# An antibody Fv against a Marinifilaceae RNA-binding protein

The binder covers a largely helical surface on an RNA-binding protein from Marinifilaceae, where hydrophobic side chains lie among charged and polar ones. The structures and binding effects described here come from models, not from experiments.

Target sequence: MRRSNTKKIDELIRQVLKENNLDGRLKEYELVNSWEKVIGKSVANATTEIYIRNRKLFVKVRSSVIRNELIMIREGLIRALNREAQANIIDDIVVR

Starting Fv: VH: EVQLVQSGAEVKKPGESLRISCKGSGYSVTDYSITWVRQMPGKGLEWMGRIFFKDSVINYSPSFQGHVTISADKSISTAYLQWSSLKASDTAMYYCARARGFILGILDYWGQGTLVTVSS VL: DIQMTQSPSSLSASVGDRVTITCRASQSSFGKVNWYQQKPGKAPKLLIYATNKLQSGVPSRFSGSGSGTDFTLTISSLQPEDFATYYCQQGYEPGLSTFGQGTKVEIK

Folding the sequences together gives this model.
């Protein structure tokens, strides 16, 4: 069985990702791509911008009603989105 | 004034189809959702599902997925709840309610209810 | 899916009593609930939203509190018109909602 070789290859892959900061970027991508799953299709369709900067998720929506609702559930959204990414990626959501 | 007016009481036999309605007025229906709630005789409230008028997105409770159909006609501000084949266990009061906003299930306005009786 | 369990299922009380009803969510989600009142033969009526915010037109004797998985509805001085069934609701998870089983408040 070649578990020793597989483990060494895994370690090298992880090291390369860490050295290039790609594992963090991948988790950020996964978080942003989970938006529709967490918030539902109606709100995702109304979302015009979504990105991460400095551990904050920036979200722009077409409706002030949706904006206010997102603010009301912001802390739950942070937890749900980090859970989908399986990492503590964001600590805030900025809705505009 | 916000109002939700439901269709009248129904007496049906098992196996028959049925569609009941909920007409909203006094607000912009395309900016809100309609939720259906079942209350069996002597029992509590059960969330069945909701439909958002603007894009016709529907969410069903797992307990009701595949058992009922929720739909809407936004041109007449009306949501529907439909059964293709009624069972005696479908005997209940059915309410529609408006959810405040787009995301949250804060049910601030309720219809008067539609009593559906299914008996042989 | 979040289950909402109310306690007690029913209670008997006198006019003027302080009444407390609890609601427990099976898991922490978005940490807020709504409360509804239903009288026999009538549609439910929204009392409290976002755990502790009083709906317009609802008497100030009604209040709500709680966080996480544990929530409470309190009627500070029960009035004759308050004999009804009360429901909590998790309505803050996008696209899904759940009611508690209800608490009937009866005349002692």
């Amino acid at each position: 069985m070649r578990r020793s070789n597989t483990k060494k290859i895994d370690e090298l892959i992880r090291q390369v990702l860490k050295e290039n900061n790609l594992d963090g970027r991948l988790k950020e991508y996964e978080l942003v791509n989970s938006w529709e799953k967490v918030i539902g299709k109606s709100v995702a369709n109304a979302t015009t911008e979504i990105y991460i900067r400095n551990r904050k998720l920036f979200v722009k929506v077409r409706s002030s009603v949706i904006r206010n609702e997102l603010i009301m559930i912001r802390e739950g959204l942070i937890r749900a989105l980090n859970r989908e990414a399986q990492a503590n990626i964001i600590d805030d959501i900025v809705v505009r | 004034e916000v109002q939700l007016v439901q269709s009248g009481a129904e007496v049906k036999k098992p196996g028959e189809s049925l569609r009941i309605s909920c007409k909203g007025s006094g607000y912009s229906v395309t900016d809100y959702s309609i939720t259906w709630v079942r209350q069996m005789p002597g029992k509590g409230l059960e969330w069945m599902g909701r439909i958002f008028f603007k894009d016709s997105v529907i969410n069903y409770s797992p307990s009701f997925q595949g058992h009922v159909t929720i739909s809407a006609d936004k041109s007449i501000s009306t949501a529907y709840l439909q059964w293709s084949s009624l069972k005696a266990s479908d005997t209940a009061m059915y309410y529609c309610a408006r959810a405040r906003g787009f995301i949250l299930g804060i049910l601030d306005y309720w219809g008067q209810g539609t009593l559906v009786t299914v008996s042989s | 899916d979040i289950q909402m369990t109310q306690s007690p299922s029913s209670l008997s009380a006198s006019v003027g009593d302080r009444v407390t009803i609890t609601c427990r969510a099976s898991q922490s989600s978005f940490g807020k609930v709504n409360w509804y009142q239903q009288k026999p033969g009538k549609a439910p009526k929204l009392l409290i939203y976002a755990t502790n915010k009083l709906q317009s037109g609802v008497p100030s004797r009604f209040s709500g509190s709680g966080s996480g998985t544990d929530f409470t509805l309190t009627i500070s001085s029960l009035q004759p018109e308050d004999f009804a069934t009360y429901y909590c609701q998790q309505g803050y998870e996008p696209g899904l909602s759940t009611f508690g089983q209800g608490t009937k408040v009866e005349i002692k």

Binder residues carry HC or LC for the heavy or light chain, and unprefixed residues belong to the target. Numbering runs sequentially along each chain instead of following an antibody scheme.

At the start, CDR-H3 lies against Ile39, Val43, Ile66, Leu70, Met72 and Ile73, and its backbone hydrogen-bonds to Glu69. CDR-H2 covers Lys41 and Ser42, while the light chain reaches Ile39 and the stretch from Met72 to Arg79. Each variant is made from and compared with the baseline, the best design up to that point.

## CDR-H3 and the flanking loops

The first variant changes HC Ile103 to Pro. The isoleucine nestles among Ile39, Val43, Glu69, Leu70 and Ile73, with a backbone hydrogen bond to Glu69. As a result of the change, predicted affinity falls sharply. No reliable pose emerges, so any explanation is tentative, but proline lacks a backbone NH and probably cannot fill the same hydrophobic space.

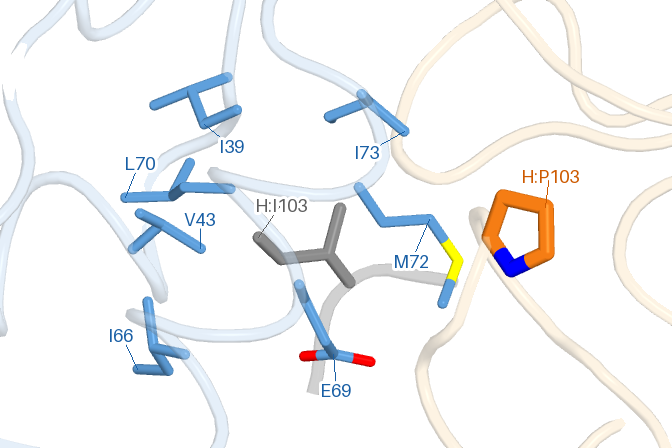
HC Ile103 to Pro, laid onto the baseline pose near Ile39, Glu69 and Ile73, with the old side chain gray, the new one orange and target residues blue. Only one of the repeated predictions is pictured each time, with dashes for its possible hydrogen bonds; a bond that most other predictions lack is treated as absent in the text.

LC Phe30, in CDR-L1, rests on Ile73, Gly76 and Leu77. Changing it to Leu has a neutral influence on predicted binding. Leucine keeps only Ile73, and neighboring light-chain contacts with Ile39, Met72 and Ile73 drop away. A smaller hydrophobic group seems sufficient in this setting.

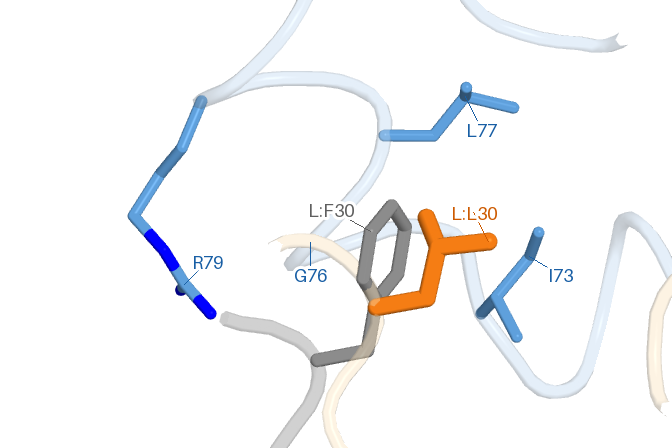
LC Phe30 to Leu beside Ile73, Gly76 and Leu77.

HC Gly101, in CDR-H3, only grazes Val65 and Glu69. For HC Gly101 to Asn, the predicted change in binding is a decrease. Asparagine touches and hydrogen-bonds to Glu69, and the adjoining loop residues pick up Val43 and Ile73. These gains do not explain the result; the loop may need glycine's small size or backbone freedom.

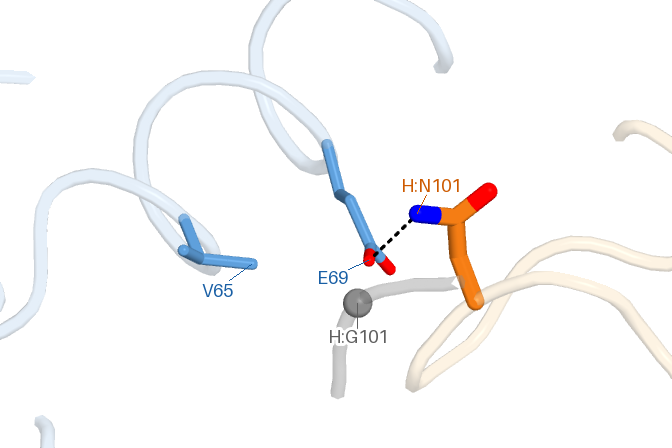
HC Gly101 to Asn with Val65 and Glu69.

In CDR-H2, HC Val57, which leans on Lys41, becomes Leu. No net effect on binding is predicted. Leucine gives up Lys41 and merely skims Lys37, Ile39 and Gly40. CDR-H3 gains some packing while the light chain loses some, so the shifts may cancel.

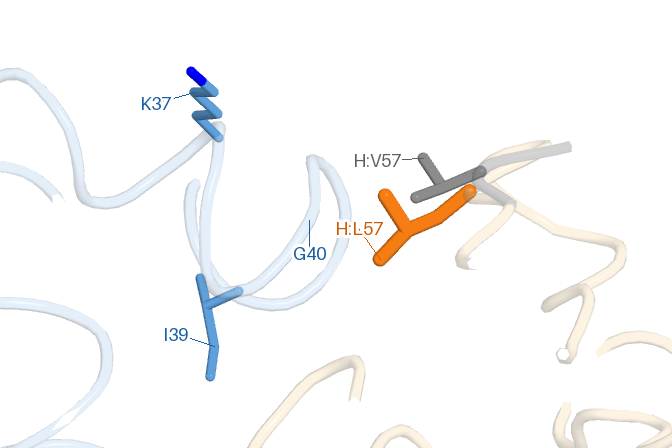
HC Val57 to Leu near Lys37, Ile39 and Gly40, with the baseline binder laid onto the new pose.

Next, HC Gly101 to Lys puts a positive charge where glycine brushes Val65 and Glu69. Predicted affinity decreases. Although lysine could in principle pair with Glu69, it makes only glancing contact and no salt bridge. The loop apparently takes on a long side chain with little in return.

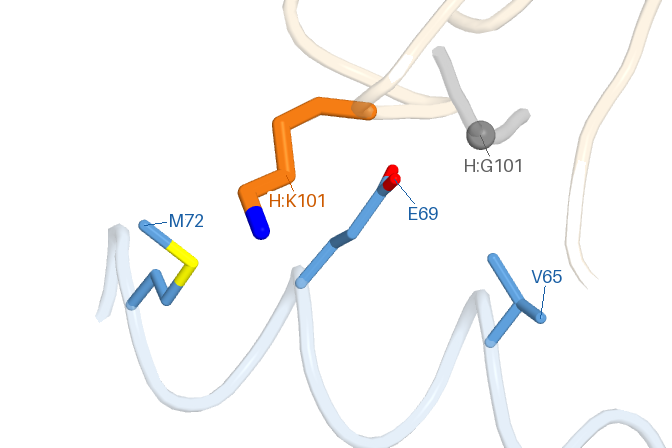
HC Gly101 to Lys with Val65, Glu69 and Met72.

HC Ile103 to Met replaces the branched side chain among Ile39, Val43, Glu69, Leu70 and Ile73 with a flexible one. The influence on modelled binding is neutral. Methionine touches less of the target but retains Ile39, Ile73 and the backbone bond to Glu69. Hydrophobic reach and an available backbone NH seem to matter more than exact shape.

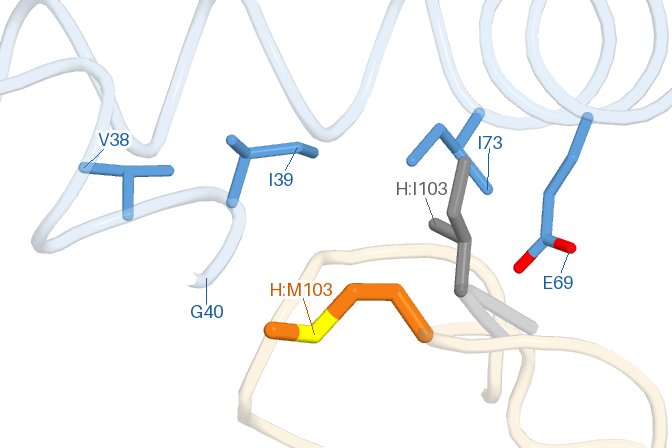
HC Ile103 to Met near Ile39, Glu69 and Ile73, with the baseline binder laid onto the new pose.

## CDR-H3 along Glu69

HC Leu104 lies against Glu69 and Met72 and bonds to Glu69 through its backbone. For HC Leu104 to Phe, the computed change in binding is negligible. The ring keeps both neighbors and adds Ile73, but the hydrogen bond disappears. Wider hydrophobic coverage may offset that loss.

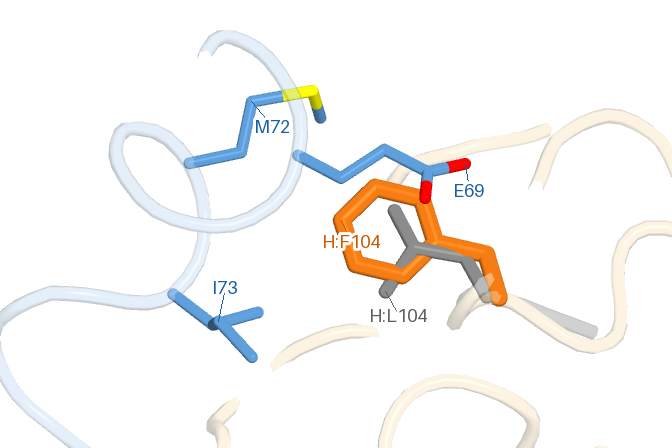
HC Leu104 to Phe against Glu69, Met72 and Ile73.

HC Phe102, which touches Ile66 and makes a backbone bond to Glu69, becomes Asn. Predicted binding ends up about the same. Asparagine trades the Ile66 contact for a side-chain hydrogen bond to Glu69 and keeps the backbone bond. LC Lys32 also forms a salt bridge with Glu75, so polar gains may balance lost packing.

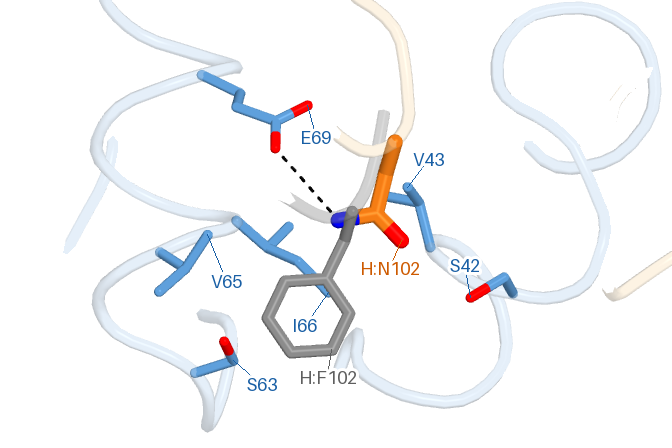
HC Phe102 to Asn near Val65, Ile66 and Glu69.

HC Gly101 to Gln places a long, neutral amide at the light contact with Val65 and Glu69. As a result, modelled affinity drops. Glutamine settles against Glu69, while LC Lys32 loses Met72. As with asparagine, touching the glutamate does not appear to repay the loss of glycine.

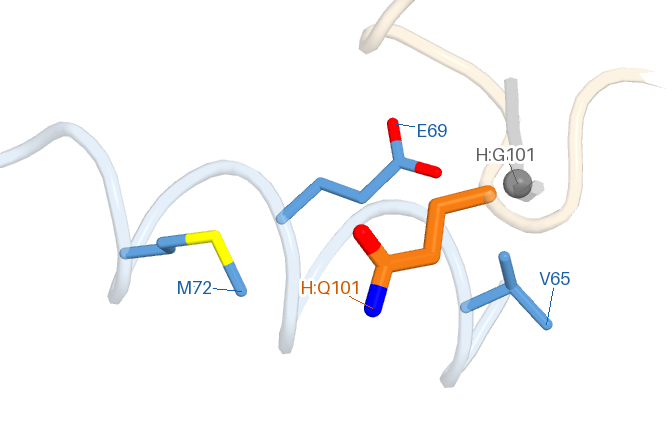
HC Gly101 to Gln with Val65, Glu69 and Met72.

HC Leu104 to Arg introduces a charge where leucine meets Glu69 and Met72. The change is predicted to disfavor binding. Arginine covers Glu69, Met72 and Ile73 without a salt bridge, the backbone bond is lost, and LC Phe30 leaves Gly76. Phenylalanine gives up the same bond at no net cost, so the likelier problem is an unpaired charge against hydrophobic residues.

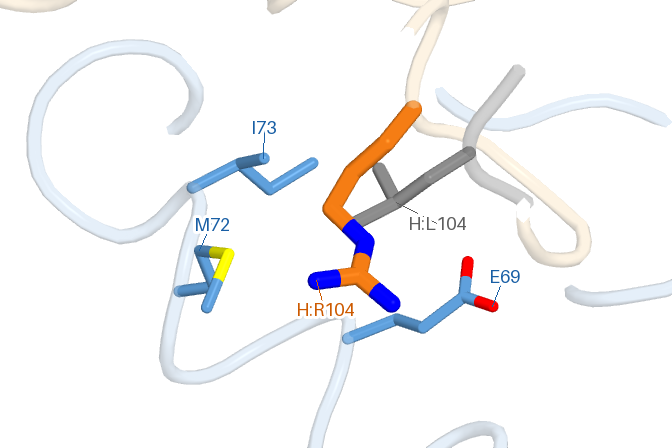
HC Leu104 to Arg against Glu69, Met72 and Ile73.

HC Gly101 to Val tests a compact, branched group where glycine skirts Val65 and Glu69. The computed effect is a decrease in binding. Valine hardly reaches Ile66 and Glu69, and the pose shifts. Contacts form elsewhere with Val43, Val65 and Ile73, but HC Leu104 stops packing against Glu69 and Met72. Branching so near the backbone may disturb how the loop sits.

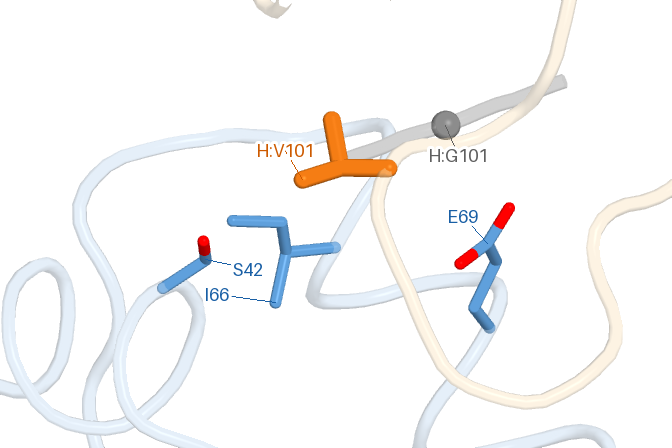
HC Gly101 to Val near Ser42, Ile66 and Glu69, with the baseline binder laid onto the new pose.

HC Gly101, with its faint contact to Val65 and Glu69, is now changed to Tyr. What follows is an impairment of predicted binding. The ring lies against both residues, and LC Lys32 again loses Met72. Polar, charged, branched and aromatic replacements all fall short, which points to a need for glycine itself.

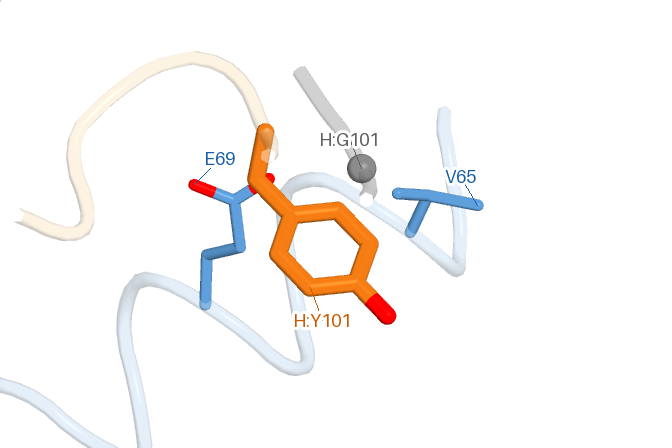
HC Gly101 to Tyr with Val65 and Glu69.

## CDR-L3 and the heavy-chain loops

LC Glu93, in CDR-L3, has no lasting contact with the target. As a result of changing it to Phe, predicted affinity increases. The ring reaches Val38, Ile39, Ile73, Leu77 and Ala80, and LC Ser28 gains a hydrogen bond to Arg79, although nearby residues give up some packing. A nonpolar ring probably suits this hydrophobic patch better than a carboxylate, which is costly to bury. This variant becomes the baseline.

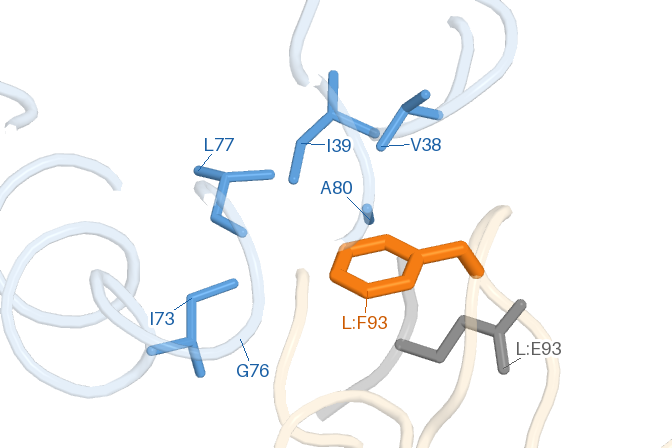
LC Glu93 to Phe among Val38, Ile39, Ile73, Leu77 and Ala80, with the previous binder laid onto the new pose.

HC Phe102 to Pro alters the residue that touches Ile66 and bonds through its backbone to Glu69. Its influence on predicted binding is neutral. Proline keeps Ile66 but loses the bond. LC Phe30 gains Gly76 and Leu77 as LC Phe93 lets go of Val38 and Ile39. Unlike HC position 103, this site seems able to spare its backbone NH, and the baseline stays.

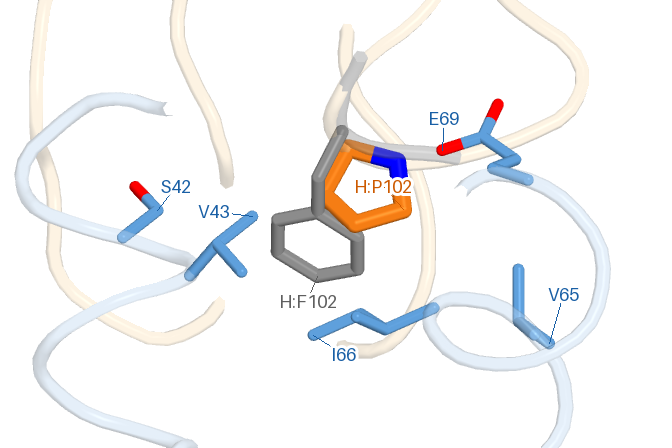
HC Phe102 to Pro near Val65, Ile66 and Glu69.

HC Asp55, in CDR-H2, hydrogen-bonds to Ser42. For HC Asp55 to Tyr, the predicted change in binding is a decrease. Tyrosine abandons Ser42, lies against Asn45 and Ala46, and hydrogen-bonds to Arg62. These new contacts apparently cannot replace the short polar link to the serine.

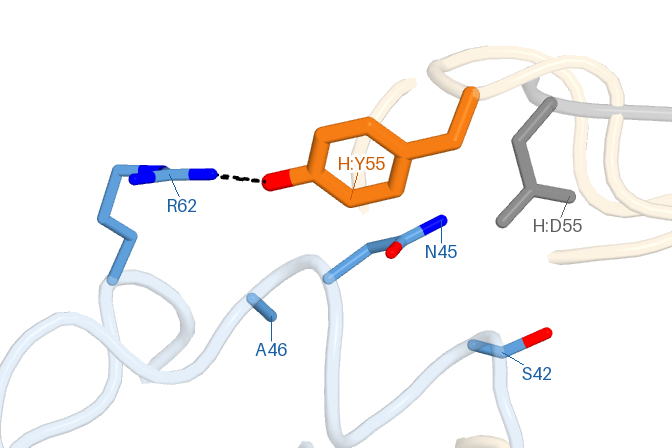
HC Asp55 to Tyr with Ser42, Asn45, Ala46 and Arg62.

HC Asp55 to Gly removes the side chain that bonds to Ser42. Modelled binding is impaired. Glycine makes no persistent contact, HC Val57 leaves Lys41, and the light chain gains a contact with Met72 but loses those of LC Phe93 with Leu77 and LC Ser28 with Arg79. Both a large and a minimal replacement lose the Ser42 bond, suggesting that it helps seat CDR-H2.

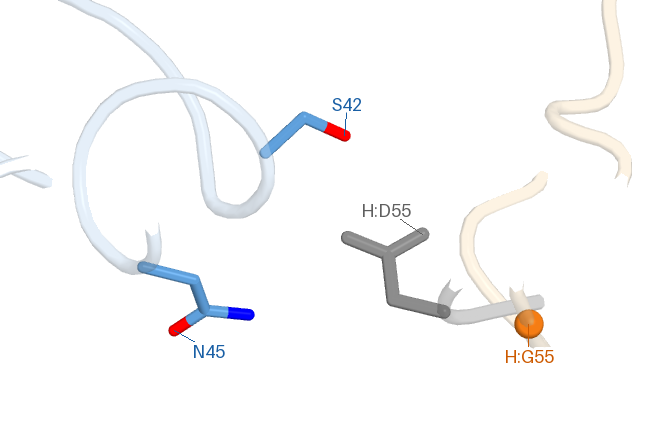
HC Asp55 to Gly beside Ser42 and Asn45.

## The light-chain loops near Val38

In the current baseline, LC Pro94 only brushes Lys37, Val38 and Gly40. Changing it to Met is predicted to favor binding. Methionine lies against Lys37, Val38 and Glu84, and its backbone hydrogen-bonds to the backbone of Val38. LC Ser28 switches from Arg79 to Arg83, and LC Phe30 gains Val38 as LC Phe93 releases Val38 and Ile39. Replacing proline frees an NH and adds reach, and both plausibly contribute. This change joins LC Phe93 in the baseline.

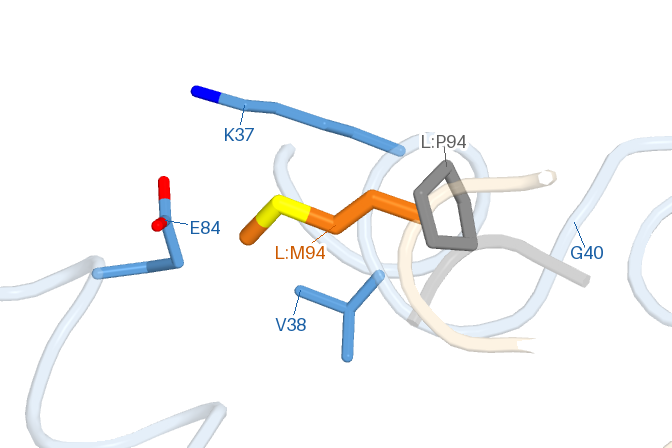
LC Pro94 to Met with Lys37, Val38, Gly40 and Glu84.

LC Phe30 now sits among Val38, Ile39, Ile73 and Leu77. For LC Phe30 to Trp, the computed change in binding is a decrease. Tryptophan keeps these partners and adds Gly76, but HC Leu104 no longer packs against Glu69, and LC Ser28 returns from Arg83 to Arg79. The larger ring may crowd a patch that the light chain already fills.

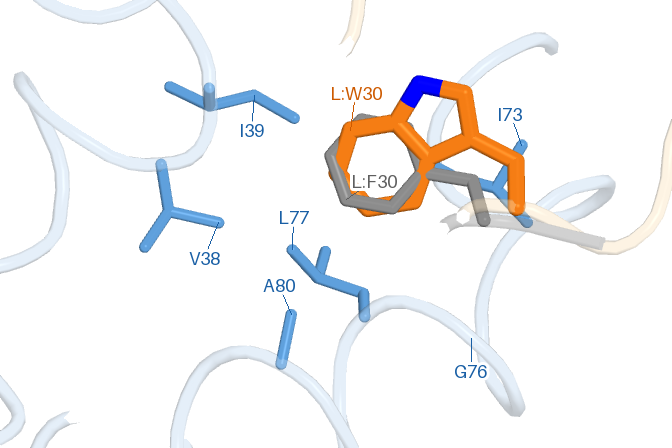
LC Phe30 to Trp among Val38, Ile39, Ile73, Gly76 and Leu77.

## The whole interface

The best design carries LC Glu93 to Phe and LC Pro94 to Met, with the heavy chain unchanged. It is predicted to bind far better than the starting Fv, and its interface is modelled with confidence.

Final Fv: VH: EVQLVQSGAEVKKPGESLRISCKGSGYSVTDYSITWVRQMPGKGLEWMGRIFFKDSVINYSPSFQGHVTISADKSISTAYLQWSSLKASDTAMYYCARARGFILGILDYWGQGTLVTVSS VL: DIQMTQSPSSLSASVGDRVTITCRASQSSFGKVNWYQQKPGKAPKLLIYATNKLQSGVPSRFSGSGSGTDFTLTISSLQPEDFATYYCQQGYFMGLSTFGQGTKVEIK

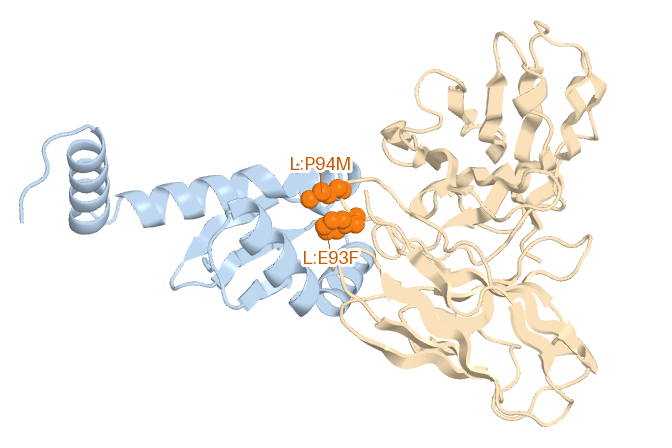
The final complex, with the target pale blue, the binder pale orange and the changed side chains as orange spheres.

## What this target wants

The predictions favor hydrophobic coverage of Val38, Ile39, Ile73, Leu77 and Ala80. In the final design, LC Phe30 covers most of this patch, LC Phe93 rests on Ala80, and LC Met94 combines packing with a backbone bond to Val38. LC position 93 does better with a nonpolar ring than with an acid. LC position 30 accepts leucine in the starting context, while tryptophan appears too large once CDR-L3 is changed.

On the heavy chain, the models favor Ile or Met at 103, with the backbone bonded to Glu69, and Leu or Phe at 104 against Met72. HC Gly101 is best kept, as is HC Asp55 for its bond to Ser42. HC position 102 is permissive, and HC position 57 takes either Val or Leu.

The predictions argue against proline at HC 103, arginine at HC 104, every tested side chain at HC 101, and replacements at HC 55 that give up Ser42. Extra contacts alone do not ensure a predicted gain. The gains here come from hydrophobic side chains at loosely engaged CDR-L3 positions within reach of nonpolar target surface.